Scientist: How does a small helical binder grip a surface that mixes greasy methionines and aromatic rings with lysines and arginines? That is the problem posed by this site on a YdhG-like domain-containing protein.

The target is: MASIQADTVEEYLAKLPENRKDSFLEVRQMIIDNLPDGYVESINWGMLSYEVPLQVYPDTYNGEPLMFCALAAQKRNLSLHMMSVYQDQEQRKLLLDAFEELGVKPNMGKSCLRFTNVAKIPMQTIGQLISDCSMDEFIESYEKSRSSDDSAC

The starting binder is: GLEKMKEFLKKALEIFDSASEEEFEKLYEEFLKIFKESNLTLDEFLEIVEELFGDNEKYEEILEDLFMFAPSNSLSYEDFYQIIKEAFELFNN

Predicted structure:
Amino acid sequence: MASIQADTVEEYLAKLPENRKDSFLEVRQMIIDNLPDGYVESINWGMLSYEVPLQVYPDTYNGEPLMFCALAAQKRNLSLHMMSVYQDQEQRKLLLDAFEELGVKPNMGKSCLRFTNVAKIPMQTIGQLISDCSMDEFIESYEKSRSSDDSAC
Amino acid sequence: GLEKMKEFLKKALEIFDSASEEEFEKLYEEFLKIFKESNLTLDEFLEIVEELFGDNEKYEEILEDLFMFAPSNSLSYEDFYQIIKEAFELFNN
């Protein structure tokens, strides 16, 4: 399957494979409905990216906006990236418990959740997890990870 | 871009078992530099993985995690090490 080359959200959506378009749009709407104030939607890295604008927090290691979450259409699946959620033990557990209640074994790594349609993911729980991480909290978490280890010592 | 990342992944897996800690720390810094200087999309990265290792869902899942740490600006050395270790172990089966 060819990669989606797009510079705008509208262009990306127009190029979505038909078999993934409905679920992609539902997940995108869920993200938008639950996204805390300040994050912006863009295309970056070949994905719909929800980011801390550089005008808010410019001091990033690579000069790119910090990415809070992202949604991508891939060859085999859709991927939802919520790095801060998947790496937090308590939030990860809440999500895994929601999958158990749904009766679905999740395909989830350190950085992403892979699924074929919205019936395979606990949409309400995911929306709550998105809403629980304000932009200020995400920036604080990033600053702590940069100065973790022995930097405070 | 694409060719540098492909060469990097080959190198990292080839030397994993023999590399000193210092050598592996340099690989980590090299990864961050290649990624920062490239305009790779996720799909382009996964095409490299498929070219190197075949259409293997497990390799793609493991190495997708590596890619995604860079946009979120959160890749630690330990996470880098564990991801490459996991890929190496799968390759040797």

Colleague: It has to cover the nonpolar patches while giving the charges partners. Every structure and outcome here is computed, with nothing measured at the bench.

Scientist: Each candidate mutates the incumbent, the best binder so far. Which way does affinity move with Ser72Ile?

Colleague: It is predicted to stay about level. In the binder's fourth helix, either side chain rests against target Met83, so the extra hydrocarbon finds no new partner. The starting design stays.

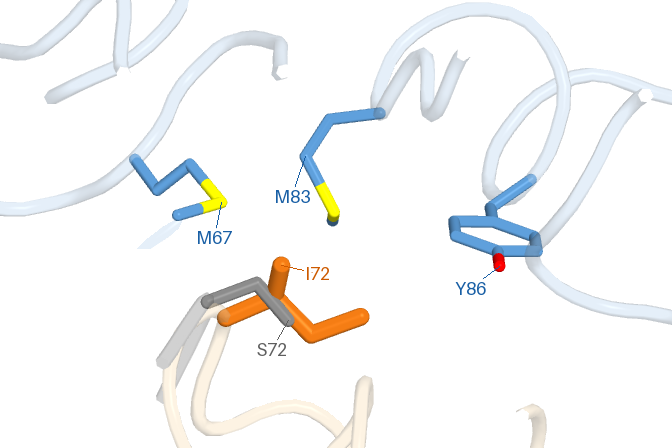
Ser72Ile near target Met67, Met83 and Tyr86, with the old side chain gray, the new one orange and target residues blue. Each close-up shows one of several predicted models, with close polar atoms joined by dashes; the text follows the consensus of the predictions, so the two can differ.

Scientist: What would you anticipate from Lys36Ser+Met68Tyr?

Colleague: A large predicted decline, with no reliable bound structure. Binder Lys36 touches target Asn62, while Met68 nestles among target Met47, Met67, His81 and Ser111. A rigid ring may fit that hollow poorly, though either mutation could be responsible.

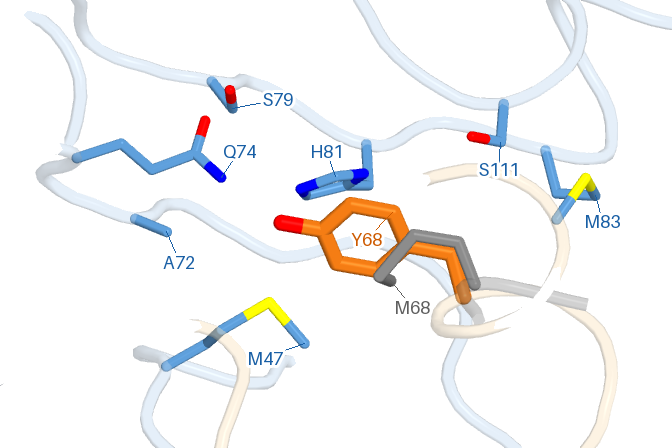
Met68Tyr, overlaid on the earlier pose, near target Met47, His81 and Ser111.

Scientist: Is binding lost with Asp55Asn+Glu64Pro?

Colleague: Yes, predicted binding falls sharply, and the placement becomes uncertain. Binder Asp55 pairs with target Lys75 and Arg76; Glu64 pairs with target Arg114 and hydrogen-bonds to Gln74 and Ser79. Both charges disappear, and proline probably strains the fourth helix.

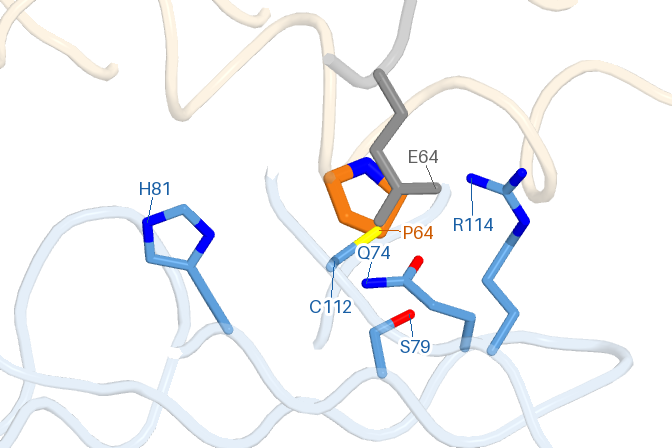
Glu64Pro near target Gln74, Ser79 and Arg114.

Scientist: Where does affinity go with Glu64Asp+Met68Gln?

Colleague: Steeply downward in the prediction, with no dependable pose. Aspartate keeps the charge but shortens the reach toward target Arg114, while glutamine brings a polar amide to the target's methionines. Either could be costly.

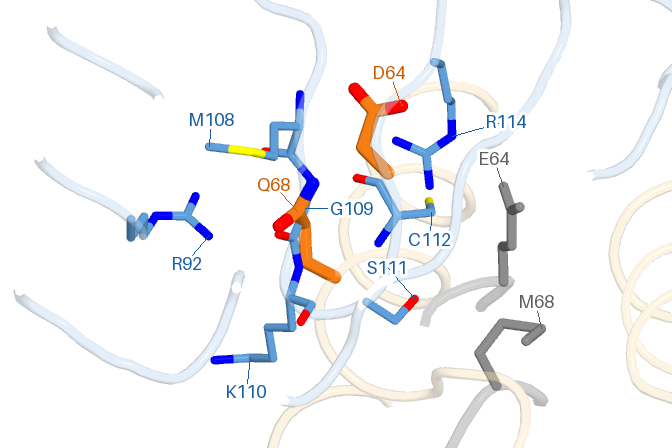
Glu64Asp+Met68Gln, overlaid on the earlier pose, near target Ser111, Cys112 and Arg114.

Scientist: What do you expect from Phe69Leu?

Colleague: A predicted improvement, making this the incumbent. Phenylalanine lies against target Met83 and Lys110; leucine keeps Lys110 and trades Met83 for Tyr86. Binder Met68 also gains a backbone hydrogen bond to target His81, so the smaller side chain may help the helix settle.

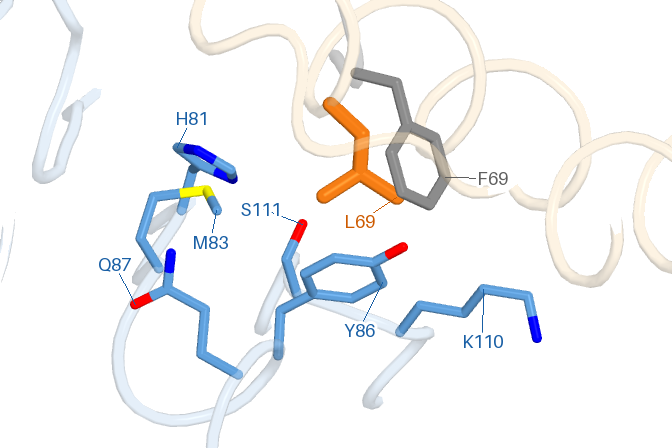
Phe69Leu near target Met83, Tyr86 and Lys110.

Scientist: Does Asp55Tyr+Asp65Met cost binding?

Colleague: Yes, heavily, by a prediction that yields no trustworthy pose. Tyrosine cannot replace the salt bridges to target Lys75 and Arg76, and methionine's side chain cannot reproduce Asp65's hydrogen bond to the target Lys110 backbone. Their separate costs are unknown.

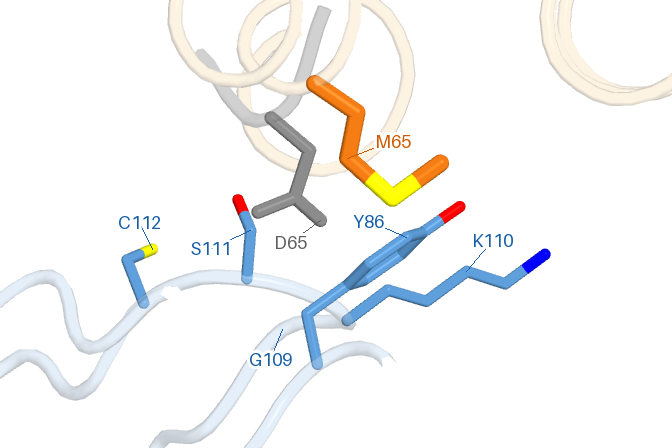
Asp65Met near target Gly109, Lys110 and Ser111.

Scientist: Which direction does Asp79Glu take affinity?

Colleague: Downward, as modelled. In the binder's fifth helix, Asp79 hydrogen-bonds to target Tyr86 and forms a salt bridge with Lys110. Glutamate keeps Tyr86 but loses Lys110, suggesting that the extra carbon misplaces the charge.

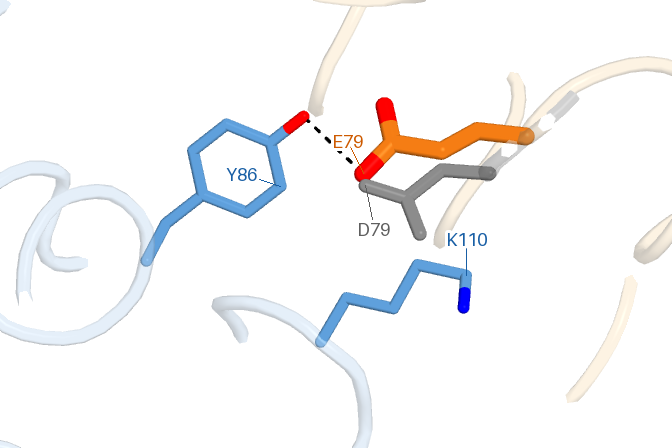
Asp79Glu beside target Tyr86 and Lys110.

Scientist: What outcome would Leu46Pro bring?

Colleague: A predicted decline. Leucine only grazes target Gln74, and proline touches target Met1 instead. Meanwhile, binder Thr41 loses target Gly46 and binder Phe67 loses target Trp45. Proline may distort the third helix and shift the surrounding packing.

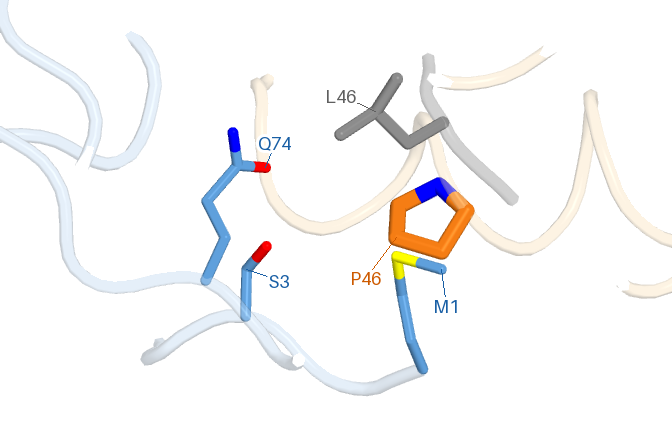
Leu46Pro near target Met1, Ser3 and Gln74.

Scientist: Is binding lost with Glu57Lys+Glu60Asp?

Colleague: No, it is predicted to strengthen, and this becomes the incumbent. Lys57 still leans on target Arg76 but gives up the salt bridge, while Asp60 keeps its own. Binder Glu61 gains one with target Arg114. Perhaps Arg76 already has enough acidic partners, but neither mutation can be credited alone.

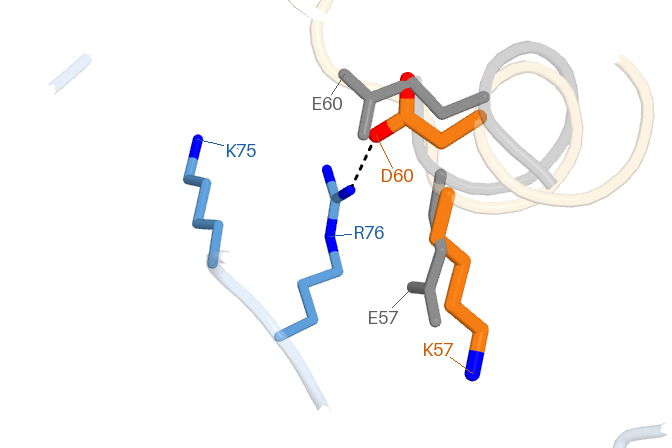
Glu57Lys+Glu60Asp beside target Lys75 and Arg76.

Scientist: How does affinity shift with Thr41Ser+Glu50Lys?

Colleague: Far downward, computationally. In a binder loop, Thr41 fits against target Trp45 and Gly46, which serine hardly reaches. At position 50, a salt bridge to target Lys75 gives way to neighboring positive charges. Looser packing and repulsion probably both contribute.

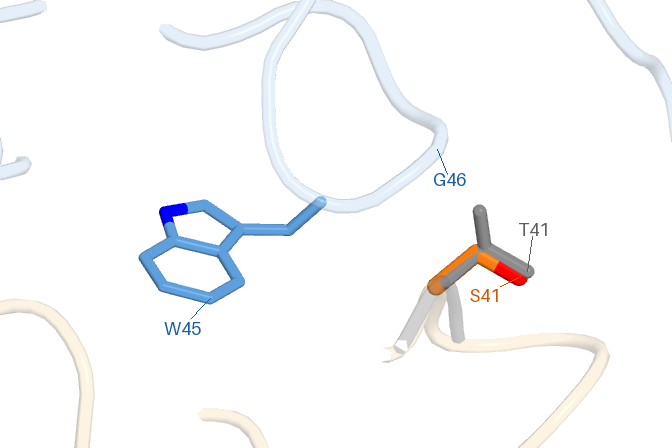
Thr41Ser beside target Trp45 and Gly46.

Scientist: What would you anticipate for Glu14Asp?

Colleague: A predicted decline, which the contacts don't explain. Neither residue steadily touches the target from the binder's first helix. Aspartate's weaker preference for helices is one possible cause.

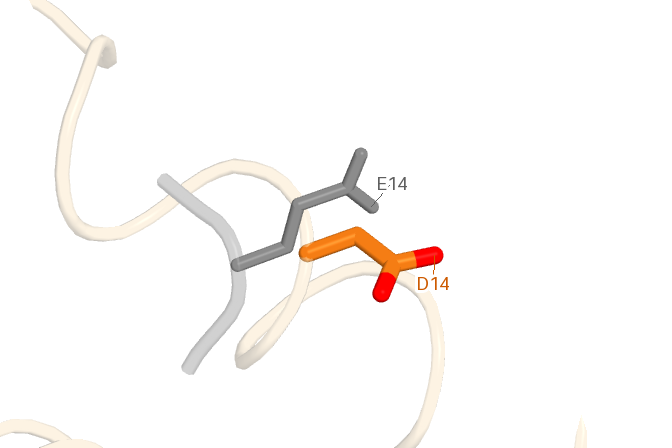
Glu14Asp, with no target residue near enough to draw.

Scientist: Does binding suffer with Leu69Phe?

Colleague: Yes, severely, according to the prediction, and no convincing pose emerges. Leucine now sits against target Tyr86 and Ser111, where a ring may be crowded. The starting design does dock with phenylalanine, so the size of the penalty seems to depend on context.

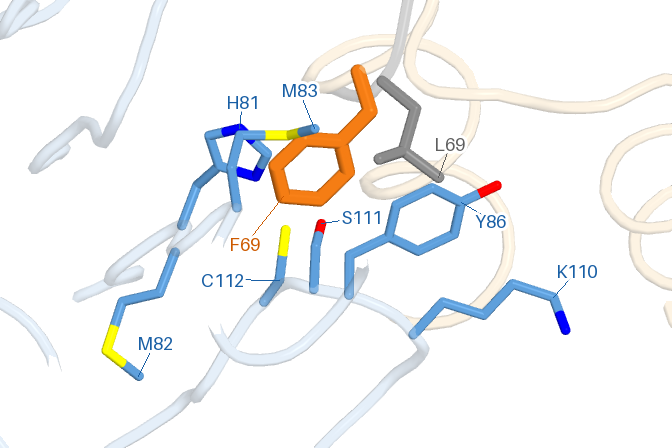
Leu69Phe, overlaid on the earlier pose, near target Met83, Tyr86 and Ser111.

Scientist: Which way does Thr41Met+Glu64Met move affinity?

Colleague: Sharply down in the model. Met41 only brushes target Trp45 and Gly46. Met64 touches target Gln74 but gives up glutamate's hydrogen bond to Ser79, packing on Cys112 and salt bridge with Arg114. Hydrocarbon seems a poor substitute there, though the two mutations aren't separated.

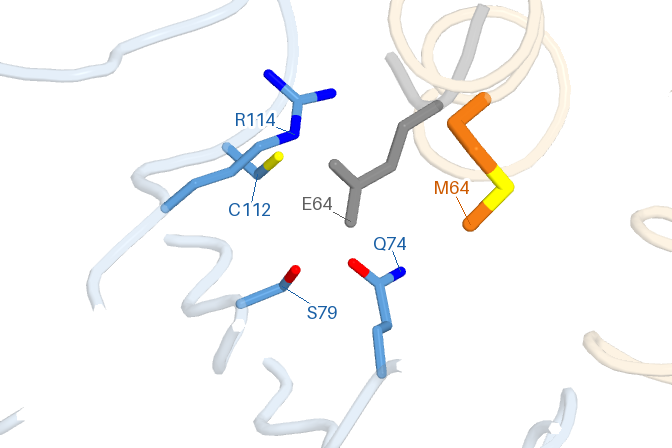
Glu64Met near target Gln74, Ser79, Cys112 and Arg114.

Scientist: What do you expect of Ser76Glu?

Colleague: A large predicted decline, without a credible bound arrangement. This binder loop serine scarcely touches target Tyr86, so lost contacts explain little. A long, charged side chain may disturb the loop.

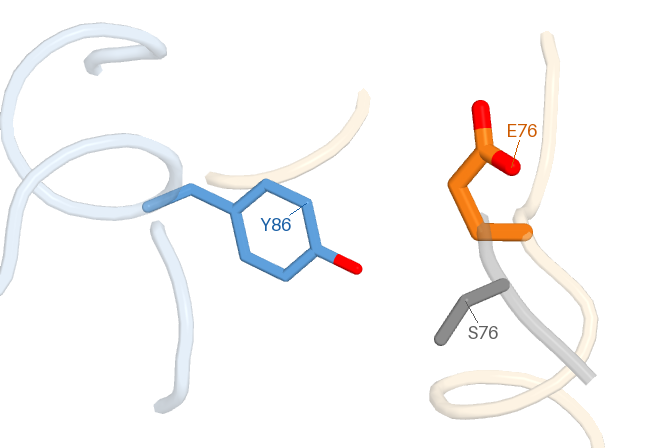
Ser76Glu, overlaid on the earlier pose, near target Tyr86.

Scientist: Is binding lost with Asn56Leu+Asp79Glu?

Colleague: Yes, the predicted loss is large. Binder position 56 skims target Arg76 either way, but Glu79 forfeits aspartate's bonds to target Tyr86 and Lys110. That fits the earlier Asp79Glu result, although leucine may add to the damage.

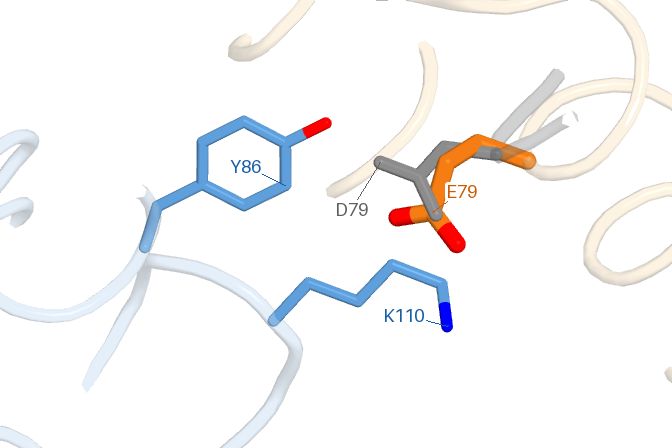
Asp79Glu beside target Tyr86 and Lys110.

Scientist: Where does Pro71Ala+Ser76Thr take affinity?

Colleague: Upward, as predicted, giving a new incumbent. Ala71 keeps proline's packing on target Trp45 and backbone hydrogen bond to Asn62, but loses Met67. Thr76, like serine, grazes target Tyr86. Elsewhere, binder Leu42 reaches target Met47, and binder Asp65 takes over Glu61's salt bridge to target Arg114. Alanine may relax the fourth helix, but threonine could also contribute.

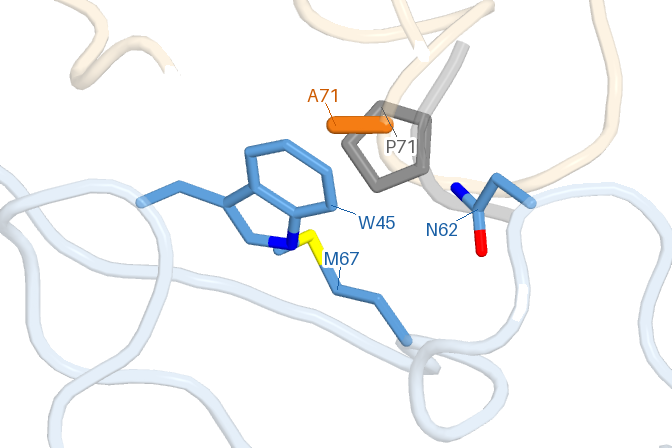
Pro71Ala near target Trp45, Asn62 and Met67.

Scientist: What would you anticipate from Met68Leu+Ser74Ala?

Colleague: Essentially no predicted change, so the incumbent stays. Leu68 loses target Met67 but keeps Met47, His81 and Cys112. In the following binder loop, Ala74 preserves serine's packing on target Met83 and backbone hydrogen bond to Tyr86, so the hydroxyl appears dispensable.

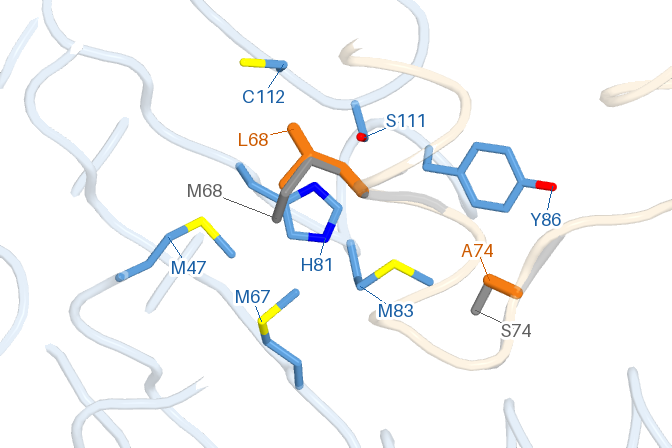
Met68Leu+Ser74Ala near target Met47, Met67, Met83 and Tyr86.

Scientist: Does Asn56Ser lose binding?

Colleague: No, predicted binding is about preserved, and the incumbent stands. Both small polar residues make only glancing contact with target Arg76, so little seems to be at stake.

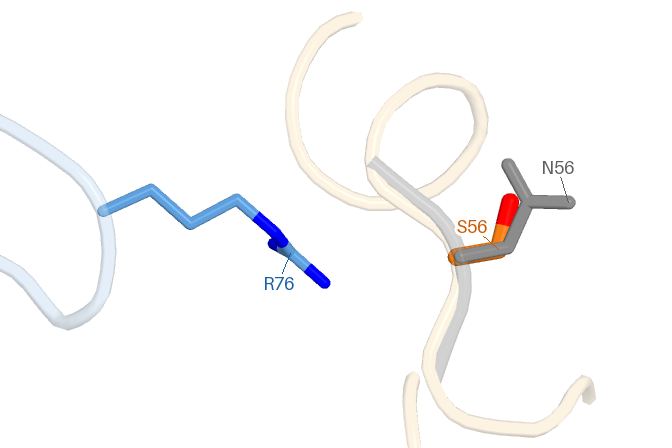
Asn56Ser beside target Arg76.

Scientist: Which design comes out best overall?

Colleague: The one carrying Glu57Lys+Glu60Asp+Phe69Leu+Pro71Ala+Ser76Thr. It is predicted to bind far better than the start, with a confidently modelled interface.

Its sequence is: GLEKMKEFLKKALEIFDSASEEEFEKLYEEFLKIFKESNLTLDEFLEIVEELFGDNKKYDEILEDLFMLAASNSLTYEDFYQIIKEAFELFNN

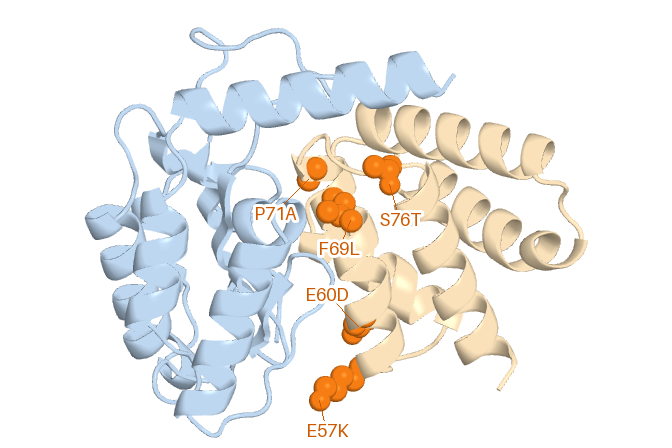
The final complex, with the target pale blue, the binder pale orange and side chains that differ from the start as orange spheres.

Scientist: So what does this target want from a binder?

Colleague: The predictions favor a nonpolar center bordered by precisely placed acids. The binder's fourth helix carries much of it, with methionine or leucine at 68 against target Met47 and His81, and leucine at 69 against target Tyr86. Binder Phe35, Thr41, Phe67 and Ala71 cover target Trp45.

Around that center, they favor binder Glu50, Asp55 and Asp60 facing target Lys75 and Arg76, Glu64 and Asp65 facing target Arg114, and the short Asp79 linking target Tyr86 and Lys110. Much of this evidence comes from paired mutations, so individual contributions remain uncertain.

They disfavor removing or reversing those charges, aromatic rings at binder positions 68 and 69, glutamate at 76 or 79, and new prolines within helices. Even a one-carbon change in an acid's length needs checking, since it can move the charge away from its partner.